# Mutations in a minibinder against a Lupinus replication protein A OB fold

A binder at this site had to satisfy the backbone hydrogen bonds of a β-strand while fitting the mixed nonpolar and charged surface around it. The target was the Lupinus replication protein A 70 kDa DNA-binding subunit B/D first OB fold domain-containing protein. All structures and outcomes were predicted rather than measured, and real binding may differ.

Target sequence, possibly a single domain: MSMSRPFDLLKDLNDSKHLWKIAVRVNEIWYVQLPPKPGHLEMILMDCKGDKIQVSVKKDEFNEWREKLVENKTYVMHNFNVMLNDLQFKACDHAYRMQFTAGTTLKERDFPDIPQFEYDFKKFGEILDGNFQPFLLVDIIGVVDKLIFKQTEATLKKVIFNVKDFVGDVITCTLWDSHAMKFFNYYNNNQPIGEAMIILLTNARVKEGQGSFFIF

Starting 65-residue binder: DDDDDDEEFLKRLKSELSKSDNFSDDLVEYLENPKVSISVKKELFAYAISLKGKKKVYLIIIKLF

Here is the predicted structure of the unmutated complex.
């Protein structure tokens, strides 16, 4: 293992240069398709200090990276753009975000000092008190309390249900389309079990409406 | 409390959960217990997620983005 140049820390990334060298874990990776725009990959990376940053990979580079980038694996990454995080909906609170370029290189390498990914769940009490950033996406966990509503057209369109956290606060969640279908199929197929149904929603938007806060 | 005490407690809780016929109910009981440290609760979340897809775990994960 070569240690000739120290790794840059994620907290220190900014838009003043582009020759960065980082050691990171891929905490989350997902594909975004927002027609008419080309799709792209998004990632959350974490370094040895536990700091996080969001990364985009354009579709033109997608095939090169899709087999190399795996959740929970660790990498050395070089040569990427850093810019102010101007995303409308943010998956983490770093002031900057990354974008891969044609010159970006990465290599899988073991870094046992980078923490394991752990969810940082938003407390429902904070949501209910209005202590959240409207455009910062959150992760939540709780017990499905009851199904309030479902709307079916040609296919299942949306579901609305309550989730109770582990201190007893309750929020209302709305899921649409494929997410609604996944939820309802699981809920309906497992209803006879009679045990608490635990739900984890990641990268959820918090929205105030009609005197309530919604997760979707 | 000492981190070593939490580690032994966590091992015991994981062992009890792995044997449970009512995994989800027992997990919720631990997560709702104010005497269980936040560190232990986080490890129990990670453990439960690592078991997703097993029939005795009534847990669904939806990635919205």
């Amino acid at each position: 293992m070569s240690m000739s140049r120290p790794f840059d820390l994620l907290k220190d990334l900014n838009d003043s240069k582009h020759l960065w060298k980082i050691a990171v874990r891929v905490n989350e990776i997902w594909y975004v398709q927002l027609p008419p725009k080309p799709g792209h990959l998004e990632m959350i990376l974490m370094d040895c200090k536990g700091d996080k940053i969001q990364v985009s990979v354009k579709k033109d580079e997608f095939n090169e990276w899709r087999e190399k980038l795996v959740e929970n694996k660790t990498y050395v990454m070089h040569n990427f753009n850093v810019m102010l995080n101007d995303l409308q909906f943010k998956a983490c609170d770093h002031a900057y975000r990354m974008q891969f370029t044609a010159g970006t290189t990465l290599k899988e390498r073991d870094f046992p000092d980078i923490p394991q990914f752990e969810y940082d769940f938003k407390k429902f009490g904070e949501i209910l008190d209005g202590n959240f950033q409207p455009f910062l996406l959150v992760d939540i966990i709780g017990v499905v309390d009851k199904l309030i509503f479902k709307q079916t057209e040609a296919t299942l369109k949306k579901v609305i249900f309550n989730v109770k956290d582990f201190v007893g606060d309750v929020i209302t969640c709305t899921l649409w389309d494929s997410h609604a279908m996944k939820f309802f199929n699981y809920y309906n197929n497992n209803q006879p079990i009679g045990e608490a149904m635990i739900i984890l929603l990641t990268n959820a938007r918090v929205k105030e409406g009609q005197g309530s806060f919604f997760i979707f | 409390d000492d981190d070593d005490d939490d580690e032994e407690f966590l091992k015991r809780l994981k062992s009890e959960l792995s044997k449970s016929d009512n995994f989800s109910d027992d997990l919720v009981e631990y997560l709702e217990n104010p005497k269980v440290s936040i560190s232990v609760k986080k490890e129990l979340f990670a453990y439960a997620i690592s078991l997703k897809g097993k029939k005795k775990v009534y847990l669904i994960i939806i990635k919205l983005f």

In the starting model, the binder's C-terminal strand paired with target Ile198, Leu200 and Thr202. Each mutant was made from, and compared with, the best design so far, termed the reference.

Mutant 1. The modeled complex suggested that Val57→Ala + Ile62→Glu loosened binding. In the binder's strand, Ile62 had packed against target His179, Phe183 and Leu201 and paired with Leu200 and Thr202, whereas Glu62 only grazed the target. Ala57 gained backbone hydrogen bonds to target Tyr186 and Ile198. A carboxylate in a largely nonpolar site was the likelier cause, although neither mutation was tested alone.

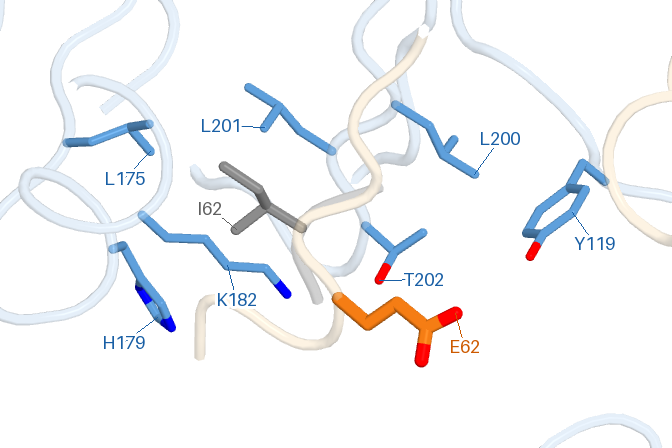
Ile62→Glu, with the old side chain gray, the new one orange and target residues, including His179, Leu201 and Thr202, blue. In every panel, a dashed line is a polar contact in that particular model; some don't hold up in repeat predictions, and the text doesn't count them.

Mutant 2. In models of the complex, Ile61→Leu bound less favorably than the reference. Both isomers lay against target Leu200 and kept the strand's backbone hydrogen bond to Lys182. Binder Phe65 lost contact with target Trp30, but the local contacts did not explain the result.

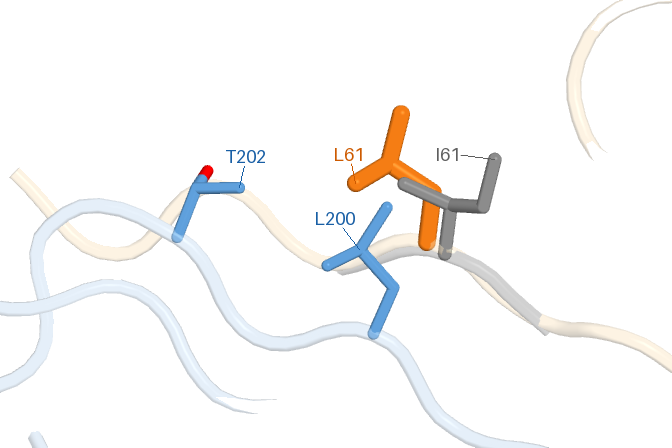
Ile61→Leu with target Leu200 and Thr202.

Mutant 3. For Leu51→Glu, predicted affinity improved over the reference. Neither residue at this helix 3 position touched the target steadily, suggesting an indirect effect. Binder Lys42 gained a salt bridge to target Glu118, and binder Glu43 no longer sat near that like charge. Glu51 was carried forward.

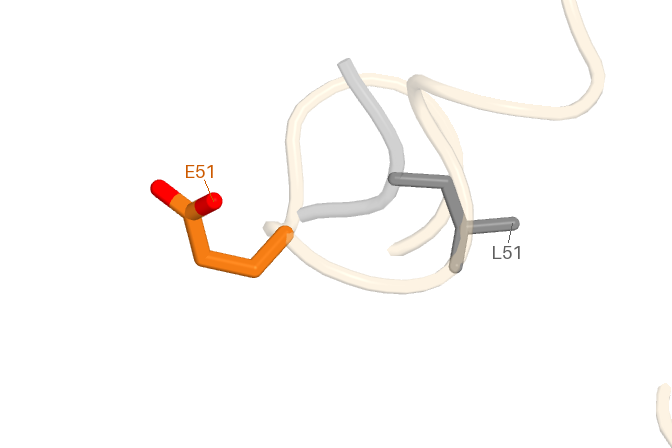
Leu51→Glu, with the old binder laid onto the new pose and no target residue close enough to draw.

Mutant 4. Relative to the reference, Ala46→Leu + Tyr58→Asn was predicted to bind better. Leu46 reached from helix 3 to target Phe166, which alanine had not. In the strand, Asn58 gave up tyrosine's contact with target Pro192 but added hydrogen bonds to Glu195 and Ala196. The binder also shifted, bringing its Tyr30 onto target Leu200 and its Lys35 onto target Gln116. Either the added nonpolar surface or the compact amide could have helped, and both mutations were kept.

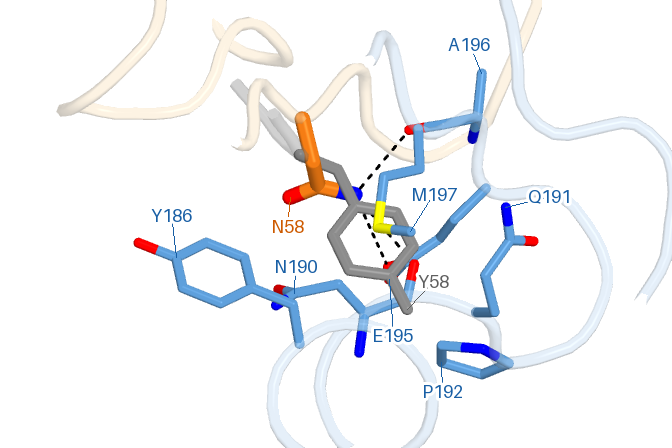
Tyr58→Asn with target Asn190, Pro192, Glu195 and Ala196.

Mutant 5. The model suggested that Lys35→Gln loosened binding. In a binder loop, Lys35 had formed backbone hydrogen bonds with target Gln116 and Phe117, whereas Gln35 made no lasting contact. The binder moved, and its Val36 and Ser37 also left target Phe117, so release of the loop plausibly accounted for the decline.

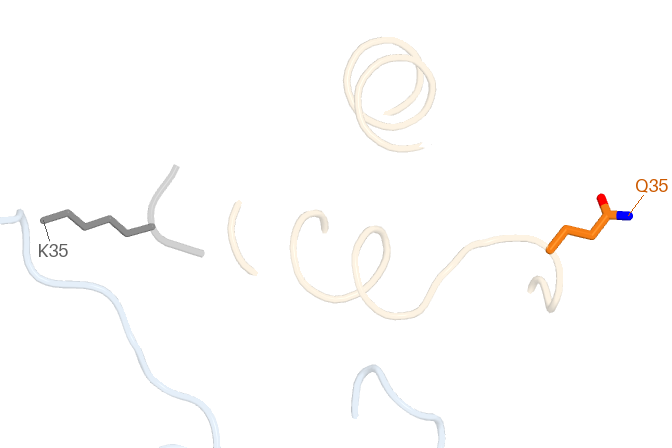
Lys35→Gln, with the old binder superimposed on the new pose and no target residue within drawing range.

Mutant 6. In the computed complex, Leu27→Phe bound about as favorably as the reference. The larger helix 2 side chain reached target Ile198, which leucine no longer touched steadily. However, binder Leu44 left Ile198 and binder Glu43 lost its salt bridge to target Lys123, perhaps cancelling the gain. Leu27 was retained.

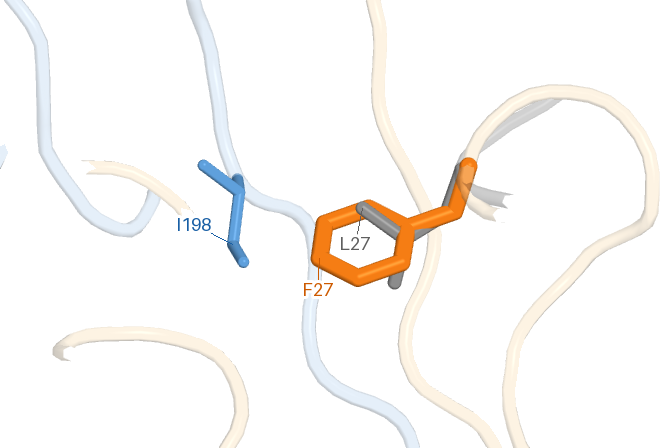
Leu27→Phe with target Ile198.

Mutant 7. For Leu44→Ile + Glu51→Trp + Lys63→Arg, predicted affinity fell far below the reference. Leu44 had packed against target Ile141 and Ile198, and Glu51 had by then settled against Val143 and Ala196. Neither replacement held a contact, and the pose changed. Arg63 kept lysine's salt bridge to target Glu28 and added packing against Trp30. Disrupted helix 3 packing therefore seemed the likelier cause, though no mutation was isolated.

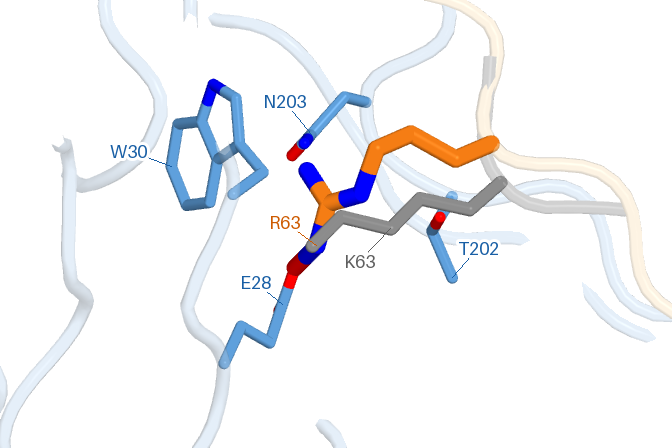
Lys63→Arg with target Glu28, Trp30, Thr202 and Asn203.

Mutant 8. Relative to the reference, Lys35→Gln + Tyr47→Thr + Leu64→Asn was expected to bind better. This time Gln35 preserved the loop's backbone pairing and added a hydrogen bond to target Arg25. In helix 3, Thr47 kept only target Gly142 and Ile198 from tyrosine's broad footprint. Near the C-terminus, Asn64 traded packing against target His179, Leu201 and Ala204 for a hydrogen bond to the Asn203 backbone. Because Gln35 alone had been unfavorable, the gain apparently required one or both of its partners. All three were carried forward.

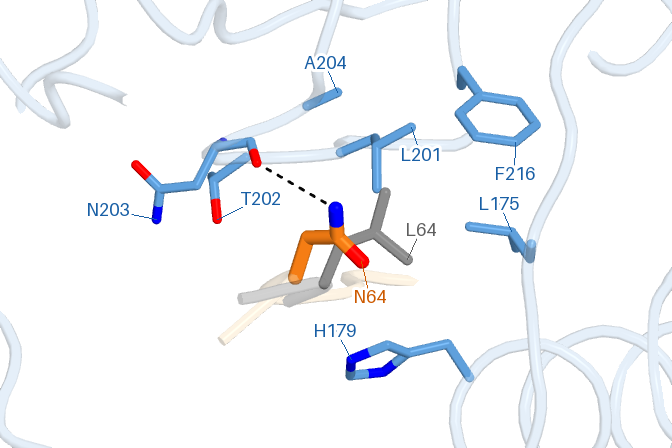
Leu64→Asn with target His179, Leu201, Thr202, Asn203 and Ala204.

Mutant 9. The modeled complex suggested that Ala48→Phe + Phe65→Leu left binding essentially unchanged. Position 48 in helix 3 only brushed target Ile198 with either side chain. The terminal leucine lost target Ala91 and Leu137 but still lay against Trp30 and Asn203, which may have sufficed. Neither mutation was kept.

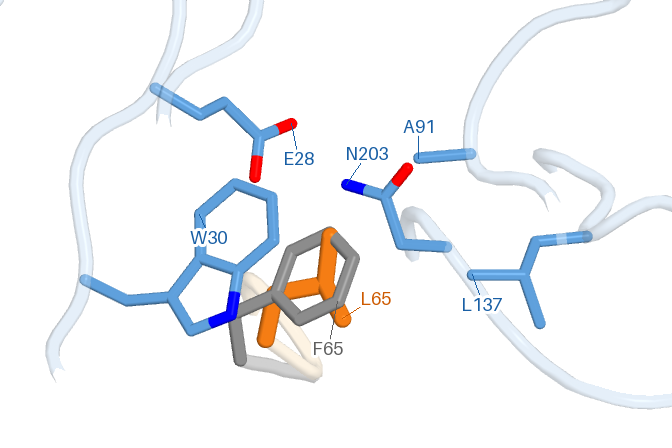
Phe65→Leu with target Trp30, Ala91, Leu137 and Asn203.

Mutant 10. In models of the complex, Leu46→Ala + Thr47→Tyr + Asn64→Leu bound less favorably than the reference. Leu64 regained packing against target His179 and Ala204, but Ala46 lost Phe166 and Tyr47 did not recover its earlier contacts. The binder shifted, pulling its Tyr30 off target Phe117 and Leu200. These three reversions suggested that the starting residues, taken together, suited the current pose poorly.

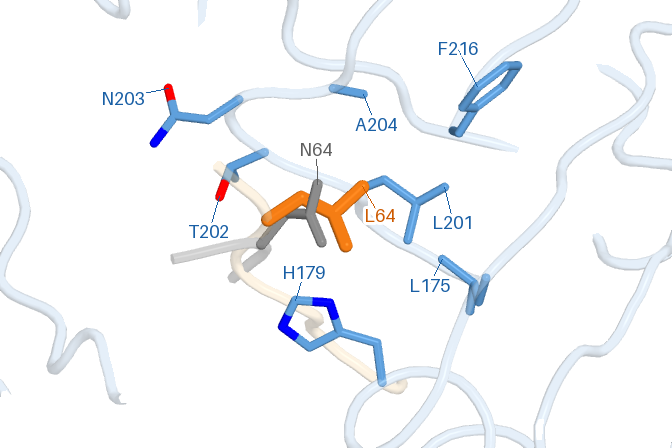
Asn64→Leu with target Leu175, His179, Asn203 and Ala204.

Mutant 11. For Thr47→Ser + Ile60→Met + Asn64→Asp, predicted affinity diminished. Ser47, a methyl group smaller, lost target Gly142. Met60 kept the strand pairing but exchanged packing against target Lys182 and Ile199 for Phe183. Asp64, lacking an amide donor in its side chain, lost the bond to the target Asn203 backbone. Any of these changes could have contributed.

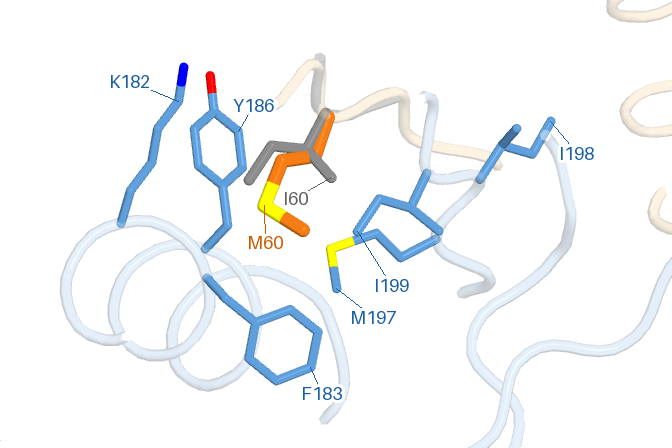
Ile60→Met with target Lys182, Phe183, Tyr186, Met197 and Ile199.

Mutant 12. Relative to the reference, Lys63→Asp was predicted to bind far worse. At the end of the strand, Lys63 had formed a salt bridge with target Glu71. Asp63 instead hydrogen-bonded to target His179, Thr202 and Asn203, while binder Gln35 lost its bonds to target Arg25 and Gln116. The new bonds presumably could not offset reversing a charge near an acidic patch.

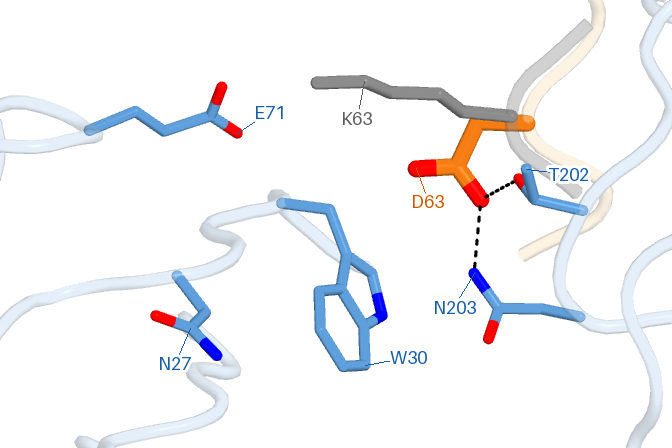
Lys63→Asp with target Trp30, Glu71, Thr202 and Asn203.

Mutant 13. The model suggested that Val57→Leu did not appreciably change binding. Valine had rested against target Ile198, whereas leucine only skimmed Ala196. Beyond the strand's other end, binder Asn64 gained contact with target Phe216, possibly compensating. Val57 was retained.

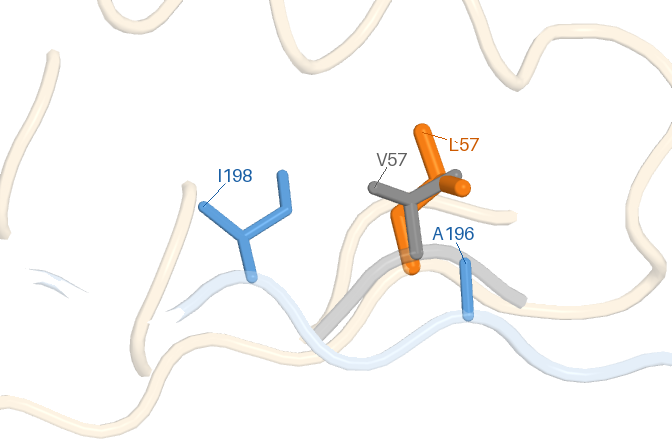
Val57→Leu with target Ala196 and Ile198.

Mutant 14. In the computed complex, Asn58→Tyr + Ile61→Met bound less favorably than the reference. Tyr58 preserved the strand pairing but lost asparagine's side-chain hydrogen bonds to target Glu195 and Ala196, and Met61 no longer packed against Leu200. The result agreed with mutants 2 and 4, although the two effects could not be separated.

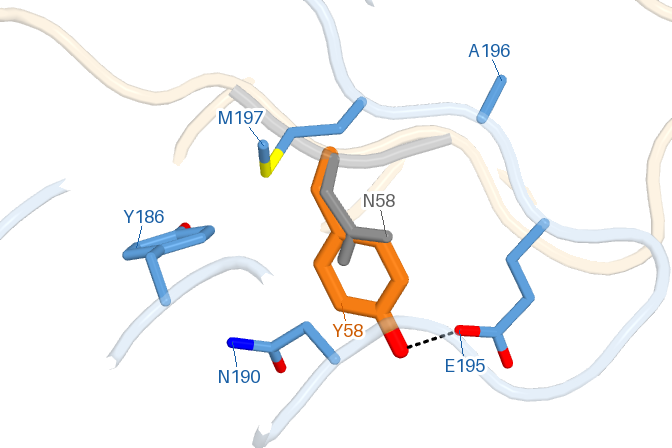
Asn58→Tyr with target Asn190, Glu195, Ala196 and Met197.

Mutant 15. For Tyr30→Ile + Ser39→Arg, predicted affinity diminished versus the reference. Tyr30 in helix 2 had spanned target Phe117 and Leu200, and Ser39 in helix 3 had hydrogen-bonded to Glu118. Neither replacement held a contact, and binder Gln35 lost its hydrogen bonds as the pose shifted. Loss of the ring, of the small hydroxyl side chain, or of both may have unseated this region.

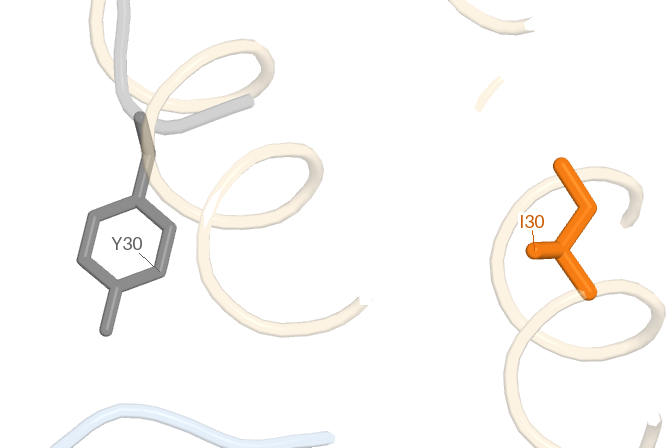
Tyr30→Ile, with the old binder overlaid on the new pose and no target residue near enough to show.

The best design was mutant 8, predicted to bind far better than the start, with a confidently modeled interface. It carried Lys35→Gln + Ala46→Leu + Tyr47→Thr + Leu51→Glu + Tyr58→Asn + Leu64→Asn.

Final sequence: DDDDDDEEFLKRLKSELSKSDNFSDDLVEYLENPQVSISVKKELFLTAISEKGKKKVNLIIIKNF

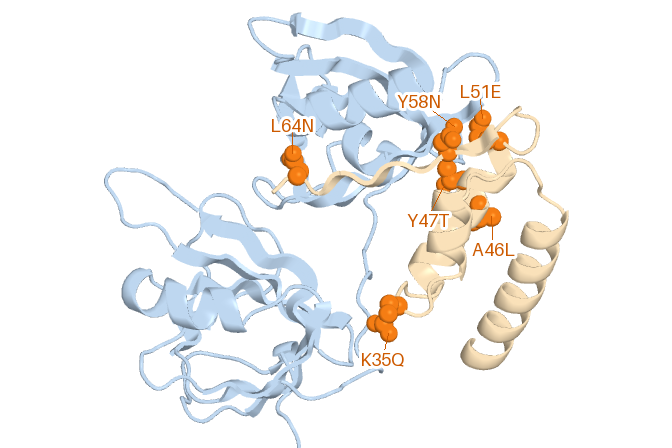
The final complex, with the target pale blue, the binder pale orange and side chains that differ from the start as orange spheres.

The predictions favored a binder strand paired along target Ala196 to Thr202. Isoleucines at binder positions 60 to 62 supplied nonpolar packing, position 63 suited a positive charge near target Glu28 and Glu71, and hydrogen-bonding asparagines at 58 and 64 appeared in improved combinations. Leucine seemed tolerated at 57 and 65.

Beyond the strand, the favored arrangement placed the aromatic binder residue 30 against target Phe117 and Leu200, with the loop at 35 to 37 paired to target Gln116 and Phe117. Helix 3 offered leucines at 44 and 46 and a compact threonine at 47 to the target's Ile141, Phe166 and Ile198 surface, with glutamate preferred at 51. The predictions argued against an acidic residue at 63 and probably 62, against replacing Ile61 even with its isomer, and against changes that released binder Tyr30 and the nearby loop from the target.